# A helical minibinder against a Segatella oulorum DUF4348 protein

The target, a DUF4348 domain-containing protein or possibly one domain of it: MRFYFIWVCFTLFFACSENRQPIQKNIRKKTEVPNHSNMLQDESFKVFVKKFHSDKHFMESRIAKIVTGFNSDDHIVDDTITGAYKWDKQDIIFYMREVNDAYKSIKYIKKYTMLSAKEQEEYIYIPDSGCFYKCIFQFNEKWYLIGFIVNRL

The starting 68-residue minibinder: SMHEVVIRVIRESLGDRPGDEARRLLEAARGNQAASRAVVRAFASLLSPSQKRYLLEEGRAYRRAAAA

This is the structural model for those sequences.
């Protein structure tokens, strides 16, 4: 059961305070070690997330085997569904087109929260609306999508 | 479209009159996402659990085809 991701996603829902600045914690240690260590640099989240939303084939290669979250389109059909929604990869690809448009749109705010050293939450929303998307990325040698929320009122 | 999937399932599940009404309301709500979603929710509330499952499956099939 992936209740951890569900609880994190739901407890942060509608917390739209614009006074708070997320603490963006870069891993500031750029290790300049001789020669051989440079080949093993960890993938930057900033570089990853930008490519994830701009390159369809790259995005498809970074969807984890199991992705959980929420799909409001299915929920309005059957609101008795509880627990984590298990995403099919093709459904993720279908909805990611509009998420990518939202990511590029000046109308949407993008907020990033470090859930742990290896987990980042991307929150894409319009202020004072019930419409938003969340992507939860996990680092495991590379960054992968492991959580996905599509919320349309 | 996804609305055509909804209309078809409502017609198959509840009959021609509910199907015609669903079409009329969804066409009237075109371009208004909140109104469209309210119509879908209202008609889905009339479905049995197995009919809801069928609608979800047909919606998923549509999205899979559209993603290809």
């Amino acid at each position: 059961m992936r209740f951890y991701f569900i609880w994190v996603c739901f407890t942060l829902f509608f917390a739209c305070s614009e006074n708070r600045q997320p603490i963006q914690k870069n891993i500031r240690k750029k290790t300049e070690v001789p020669n051989h260590s440079n080949m093993l640099q960890d993938e930057s989240f900033k570089v990853f997330v930008k490519k994830f939303h701009s390159d369809k084939h790259f995005m498809e290669s970074r969807i984890a085997k199991i992705v959980t979250g929420f799909n409001s389109d299915d929920h309005i059909v059957d609101d008795t569904i509880t627990g984590a929604y298990k995403w099919d990869k093709q459904d993720i690809i279908f909805y990611m087109r509009e998420v990518n448009d939202a990511y590029k749109s000046i109308k949407y705010i993008k907020k990033y929260t470090m859930l742990s050293a290896k987990e980042q939450e991307e929150y894409i929303y319009i202020p004072d609306s019930g419409c938003f998307y969340k992507c939860i990325f996990q680092f495991n040698e590379k960054w992968y999508l492991i959580g996905f929320i599509v919320n349309r009122l | 479209s996804m609305h055509e999937v909804v209309i078809r399932v409502i017609r198959e599940s509840l009959g021609d009159r509910p199907g015609d009404e669903a079409r009329r309301l969804l066409e009237a709500a075109r371009g208004n996402q909140a109104a469209s979603r309210a119509v879908v929710r209202a008609f889905a509330s009339l479905l049995s659990p197995s009919q809801k499952r069928y609608l979800l499956e047909e919606g998923r099939a549509y999205r899979r085809a559209a993603a290809a």

The site combined the target's helical stretches Asp73–Val77 and Gln90–Arg97 with loop residues including Asp88, Arg152 and Leu153, mixing carboxylates with hydrophobic patches. Binder helices 3 and 4 lay against it. Every structure and binding effect here was computed, not measured. Each round mutated the parent, the best design up to that point.

## Helices 3 and 4 on the acidic face

Round 1 put methionine in place of Ala66, which rested on target Phe94. This was predicted to be neutral and was not kept. Met66 still touched Phe94 and added a backbone hydrogen bond to target Arg97, to no evident advantage.

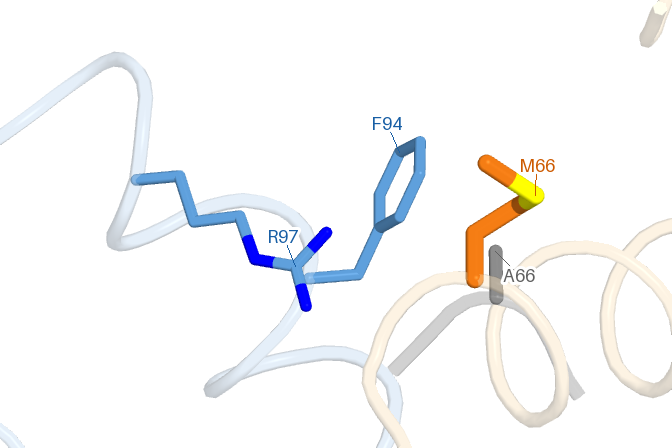
Methionine in place of Ala66 near Phe94 and Arg97, with the old side chain gray, the new one orange and target residues blue. Each close-up shows one of several predicted models, with close polar atoms joined by dashes; the text goes by what most predictions agree on, which may be fewer bonds.

Round 2 combined glutamate in place of Gln33, which lay against target Arg152, with tyrosine in place of Arg60, salt-bridged to target Asp74. The variant greatly underperformed in silico and was dropped. No reliable pose emerged; losing a positive charge beside Asp74 was a plausible cause.

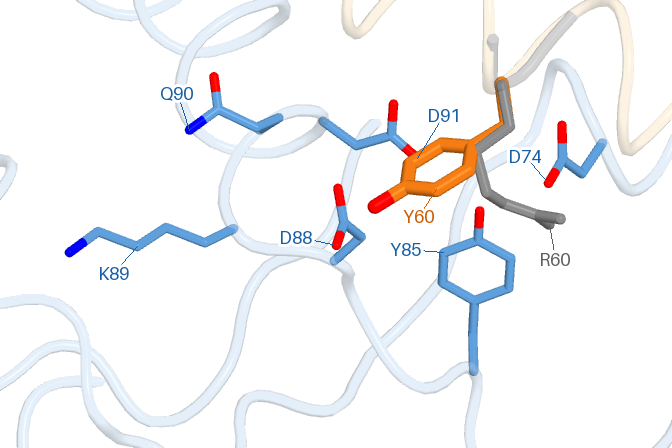
Tyrosine in place of Arg60, overlaid on the parent's pose, near target Asp74 and Asp91.

Round 3 tried isoleucine in place of Val40, in contact with target Ile76. Predicted binding was essentially unchanged, so the parent stood. The larger side chain simply made the same hydrophobic contact.

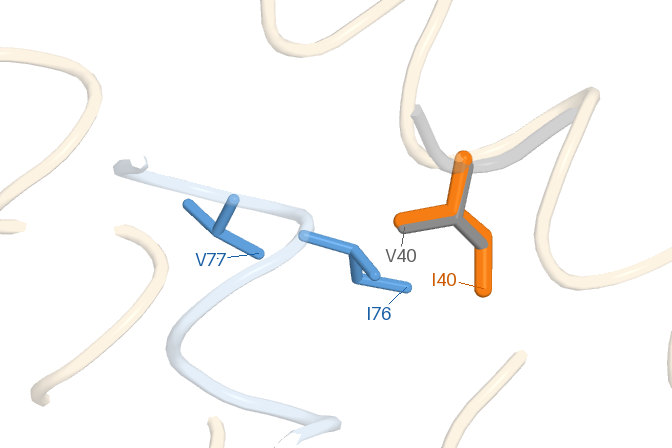
Isoleucine in place of Val40 beside target Ile76 and Val77.

In round 4, glutamine in place of Ala44, which touched target Val77, accompanied serine in place of Arg60, the partner of target Asp74. The pair was predicted to destabilize the complex severely and was discarded. The pose was uncertain, but crowding at Val77 or the missing salt bridge could have been responsible.

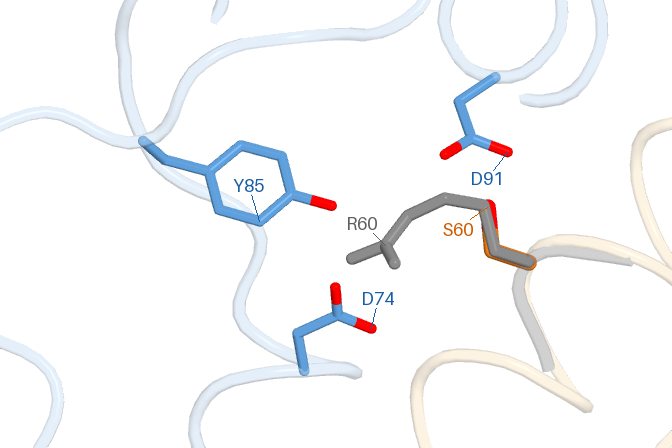
Serine in place of Arg60, overlaid on the parent's pose, near target Asp74 and Asp91.

Round 5 introduced glutamate in place of Lys52, which lay against target Val77 and Asp78, and leucine in place of Arg63, which bridged target Asp74 and Asp91 while contacting Phe94 and Tyr95. Predicted to be strongly deleterious, the variant was rejected. It could not be placed confidently, perhaps because both mutations removed positive charge facing carboxylates.

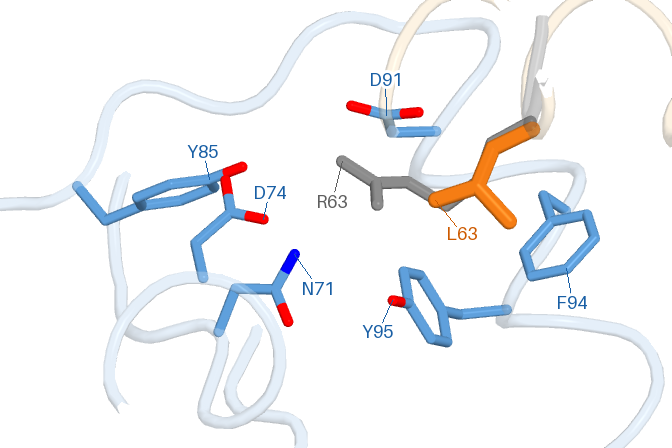
Leucine in place of Arg63, overlaid on the parent's pose, near target Asp74, Asp91, Phe94 and Tyr95.

## From the target's C-terminus to Val77

Round 6 had glutamine in place of Arg37 and aspartate in place of Arg41. Arg37 had salt-bridged target Asp73, touched Ile76 and hydrogen-bonded to Ser72 and the backbone of Arg152 and Leu153; Arg41 only grazed target Ile76 and Asp79. The pair was expected to reduce affinity sharply and was dropped. No dependable pose resulted, possibly reflecting the lost arginine network or a new acid near acidic neighbours.

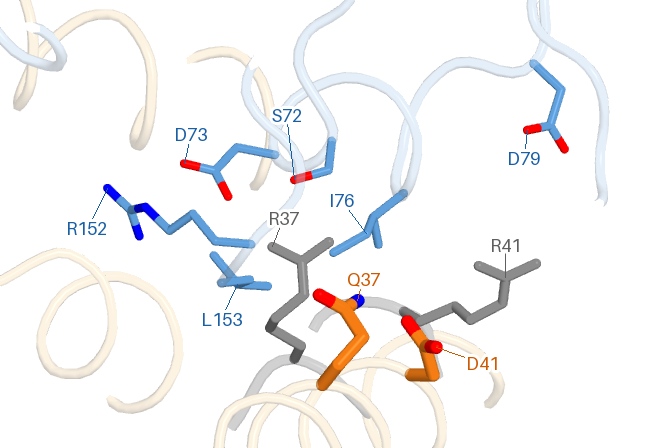
Glutamine in place of Arg37 and aspartate in place of Arg41, near target Asp73, Ile76 and Asp79.

Round 7 disturbed that network with leucine in place of Arg37, adding isoleucine in place of Lys52, beside target Val77 and Asp78. This too fell far behind in silico and was set aside. Its placement was unresolved, though neither aliphatic side chain could have supplied charge or hydrogen bonds.

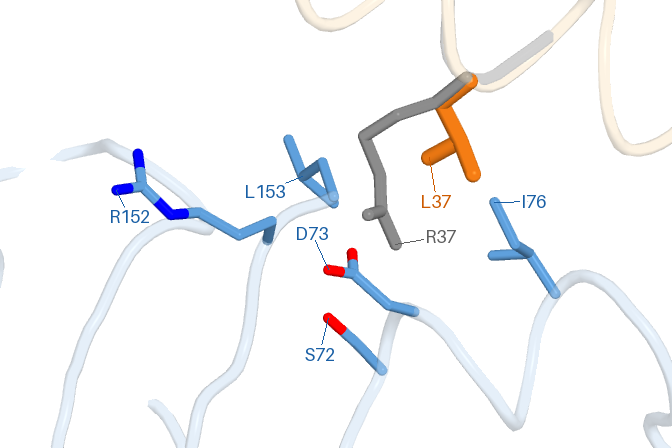
Leucine in place of Arg37, overlaid on the parent's pose, near target Ser72, Asp73 and Arg152.

Round 8 isolated glutamate in place of Gln33, next to target Arg152. The predicted effect was neutral, and the parent remained. Glu33 only brushed Arg152, forming no salt bridge. By inference, the Arg60 mutation was the likelier culprit in round 2.

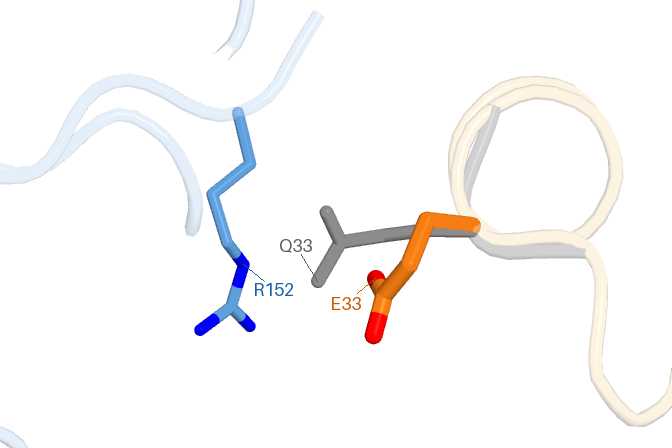
Glutamate in place of Gln33 near target Arg152, with the parent overlaid on the new pose.

Round 9 paired leucine in place of Ala44 with glutamate in place of Lys52; both original residues touched target Val77, and Lys52 also Asp78. The combination was predicted to impair binding badly and was abandoned. Without a trustworthy pose, steric crowding and repulsion from Asp78 both remained candidates.

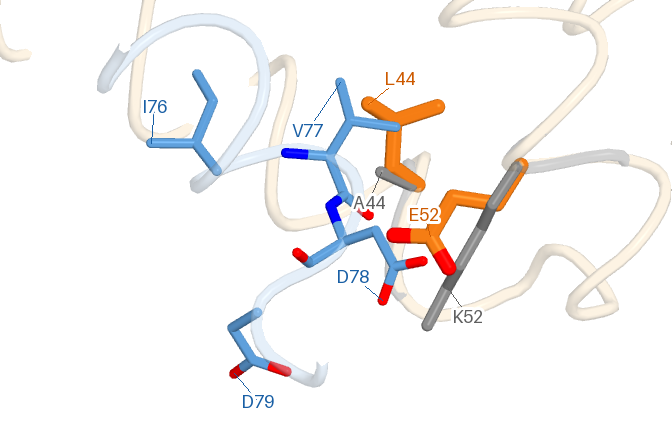
Leucine in place of Ala44 and glutamate in place of Lys52, overlaid on the parent's pose, near target Val77 and Asp78.

## Helix 1 and the main contact helices

Round 10 put methionine in place of Val6, which had no persistent target contact. The variant outperformed its parent in silico and replaced it. Met6 made no lasting contact either, so the interface offered no explanation; altered packing within the binder was one possibility.

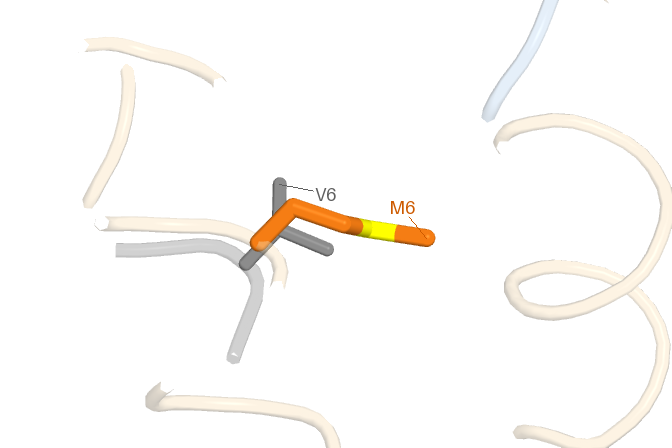
Methionine in place of Val6, with no target residue close enough to draw.

Round 11 brought tyrosine in place of His3, which lacked a steady target partner, and lysine in place of Arg41, now resting on target Ile76. Together they were predicted to be neutral, and neither was retained. Tyr3 found no stable partner and Lys41 preserved the Ile76 contact, while binder Arg37 sat near the like-charged target Arg152.

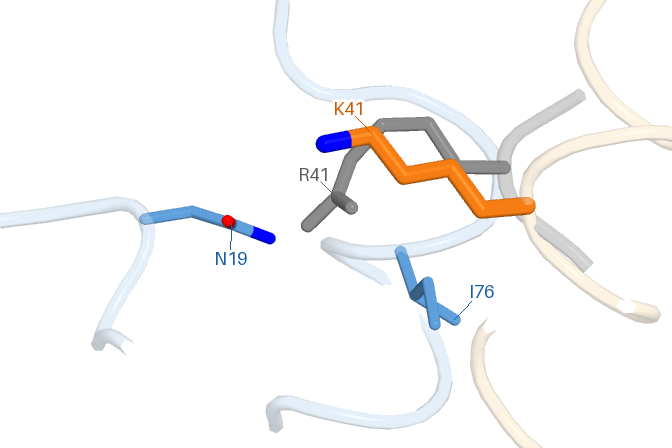
Lysine in place of Arg41 near target Asn19 and Ile76.

Round 12 used isoleucine in place of Ala44, on target Val77, and asparagine in place of Arg63, which spanned target Asp74 and Asp91. A large loss of affinity was expected, so the parent stayed. The pose was undetermined; isoleucine may have been too bulky, or neutral asparagine unable to hold the aspartates.

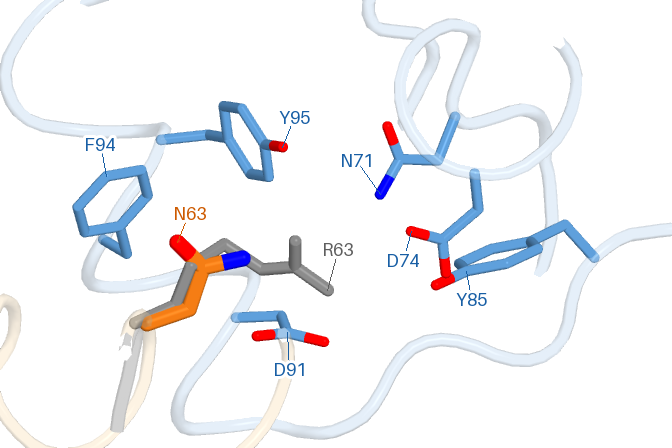
Asparagine in place of Arg63, overlaid on the parent's pose, near target Asp74 and Asp91.

Round 13 combined tyrosine in place of His3 with isoleucine in place of Arg11, neither original residue contacting the target consistently. The pair was predicted to stabilize the complex and was carried forward. Tyr3 now lay on target Asp73 and hydrogen-bonded to it and Arg152. Binder Met2 also reached Asp73, while Arg37 approached Arg152's positive charge and Ile11 stayed off the interface. Recruiting helix 1 probably helped, but tyrosine had not done this in round 11, so it could not take sole credit.

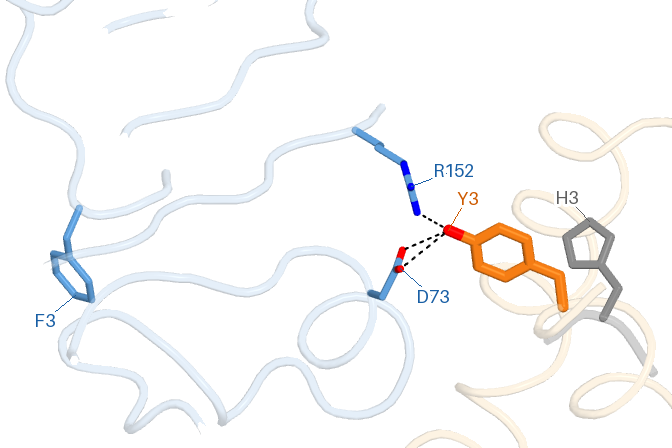
Tyrosine in place of His3 near target Asp73 and Arg152.

## Around target Asp74, Ile76 and Val77

Round 14 tested lysine in place of Arg37, still bonded to target Ser72, Asp73 and the C-terminal backbone, with tyrosine in place of Leu56, which sat on target Asp74 and Val77. The variant underperformed heavily in silico and was dropped. No convincing pose was found. Lysine kept the charge but perhaps not the hydrogen-bonding geometry, and tyrosine may have been too large.

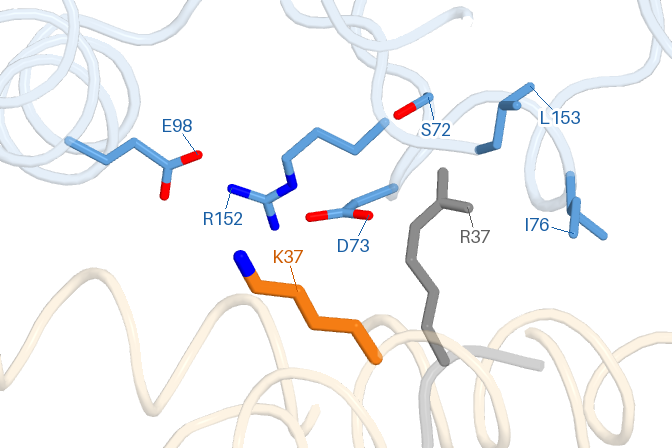
Lysine in place of Arg37 near target Ser72, Asp73, Arg152 and Leu153.

Round 15 placed arginine where Tyr3 had bonded to target Asp73 and Arg152, plus tryptophan in place of Leu56, on target Asp74 and Val77. These mutations were predicted to be highly deleterious and were discarded. With the pose in doubt, repulsion from Arg152 and an oversized ring were only conjectures.

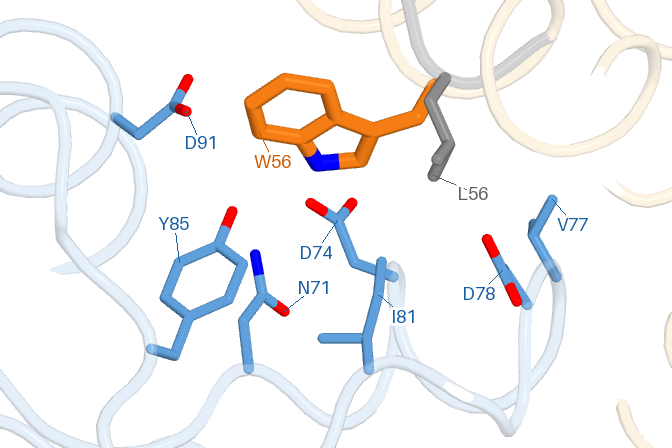
Tryptophan in place of Leu56, overlaid on the parent's pose, near target Asp74, Val77 and Ile81.

Round 16 joined isoleucine in place of Leu55, against target Val77, with glutamine in place of Arg63, between target Asp74 and Asp91. Severe destabilization was predicted, leaving the parent unchanged. Again no pose was credible. Losing Arg63's charge was the recurring suspect, although isoleucine's branching could have contributed.

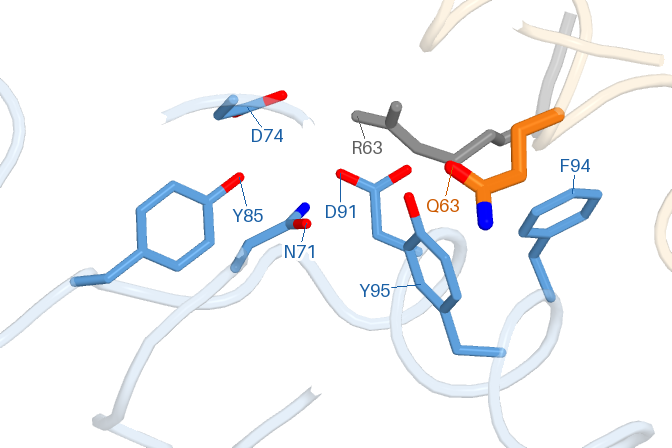
Glutamine in place of Arg63, overlaid on the parent's pose, near target Asp74 and Asp91.

Round 17 tried only phenylalanine in place of Arg41, which touched target Ile76. It was predicted to impair binding greatly and was rejected. Phe41 reached target Asp73, Ile76 and Leu153, and binder Leu56 gained Asp78. However, Arg37 left Ile76, while Arg60 and Arg63 lost a salt bridge and packing, respectively, with target Asp91. The ring apparently made its contacts at the expense of others.

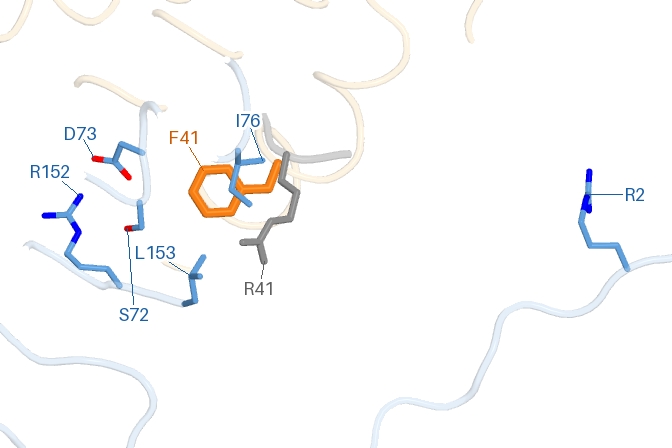
Phenylalanine in place of Arg41 near target Asp73, Ile76 and Leu153.

Round 18 had lysine in place of Arg63, bridging target Asp74 and Asp91, and asparagine in place of Arg64, which paired with target Asp88 and touched Gln90. Affinity was expected to fall steeply, and the parent was kept. Lys63 held Asp91, Phe94 and Tyr95 but lost Asp74, as did binder Arg60. Asn64 merely skimmed Gln90 and Asp91, and binder Arg37 lost hydrogen bonds to Ser72 and Leu153. The depleted salt bridges probably mattered.

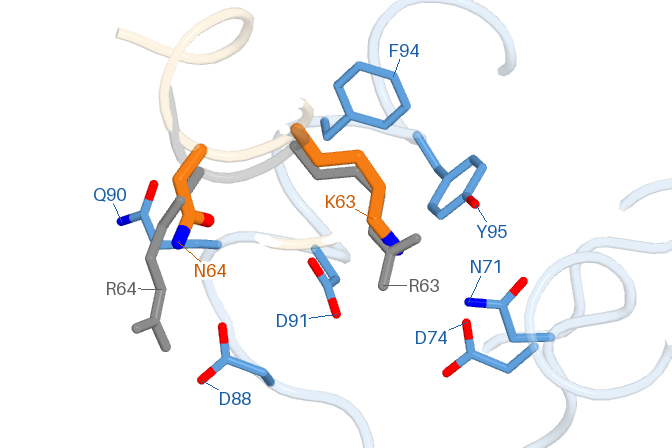
Lysine in place of Arg63 and asparagine in place of Arg64, near target Asp74, Asp88 and Asp91.

Round 19 combined glutamate in place of Gln33, now scarcely touching target Arg152, with isoleucine in place of Val40, on target Ile76. The pair was predicted to be beneficial and was adopted, although each had been neutral in the starting design. Glu33 had no steady contact, Ile40 retained Ile76, and binder Leu56 gained target Ile81. Arg37 lost its bonds to Ser72, Asp73 and Leu153, so the contacts did not readily explain the gain.

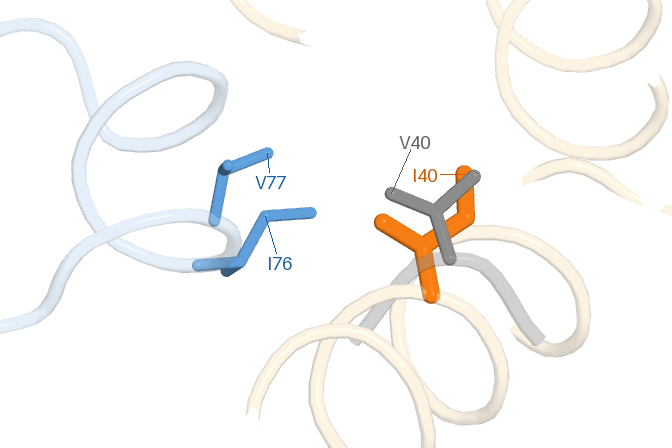
Isoleucine in place of Val40 beside target Ile76 and Val77.

## The interface as a whole

The best design carried Tyr3, Met6, Ile11, Glu33 and Ile40, and far outperformed the start in silico, with a confidently modelled interface.

Its sequence: SMYEVMIRVIIESLGDRPGDEARRLLEAARGNEAASRAVIRAFASLLSPSQKRYLLEEGRAYRRAAAA

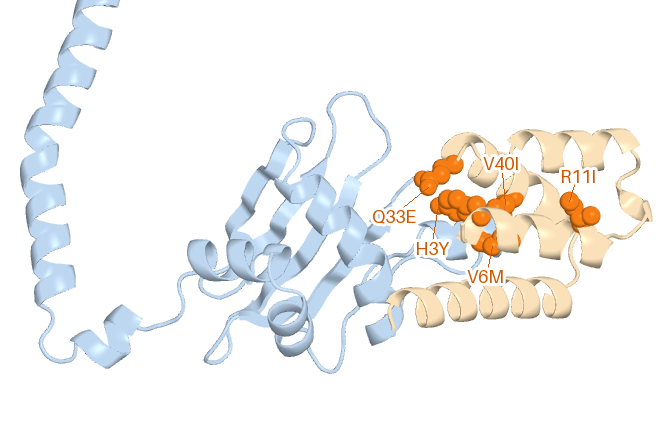
The final complex, with the target pale blue, the binder pale orange and side chains differing from the start as orange spheres.

The predictions favored binder arginines facing the target's acids: Arg63 across Asp74 and Asp91, Arg64 at Asp88, and probably Arg60, despite its lack of a steady final contact. They also favored Arg37 by the target's C-terminus. Target Ile76 and Val77 suited aliphatic packing from Ile40, Ala44, Leu55 and Leu56, flanked by Arg41 and Lys52. Binder Tyr62, Ala66 and Ala67 covered target Phe94, while Tyr3 supplied hydrogen bonds to target Asp73 and Arg152.

The predictions argued against replacing Arg37, Arg60 or Arg63, removing Lys52's charge, enlarging Ala44, or putting aromatics at binder positions 41 and 56. Only phenylalanine at 41 was tested alone, so the other warnings rested on paired mutations.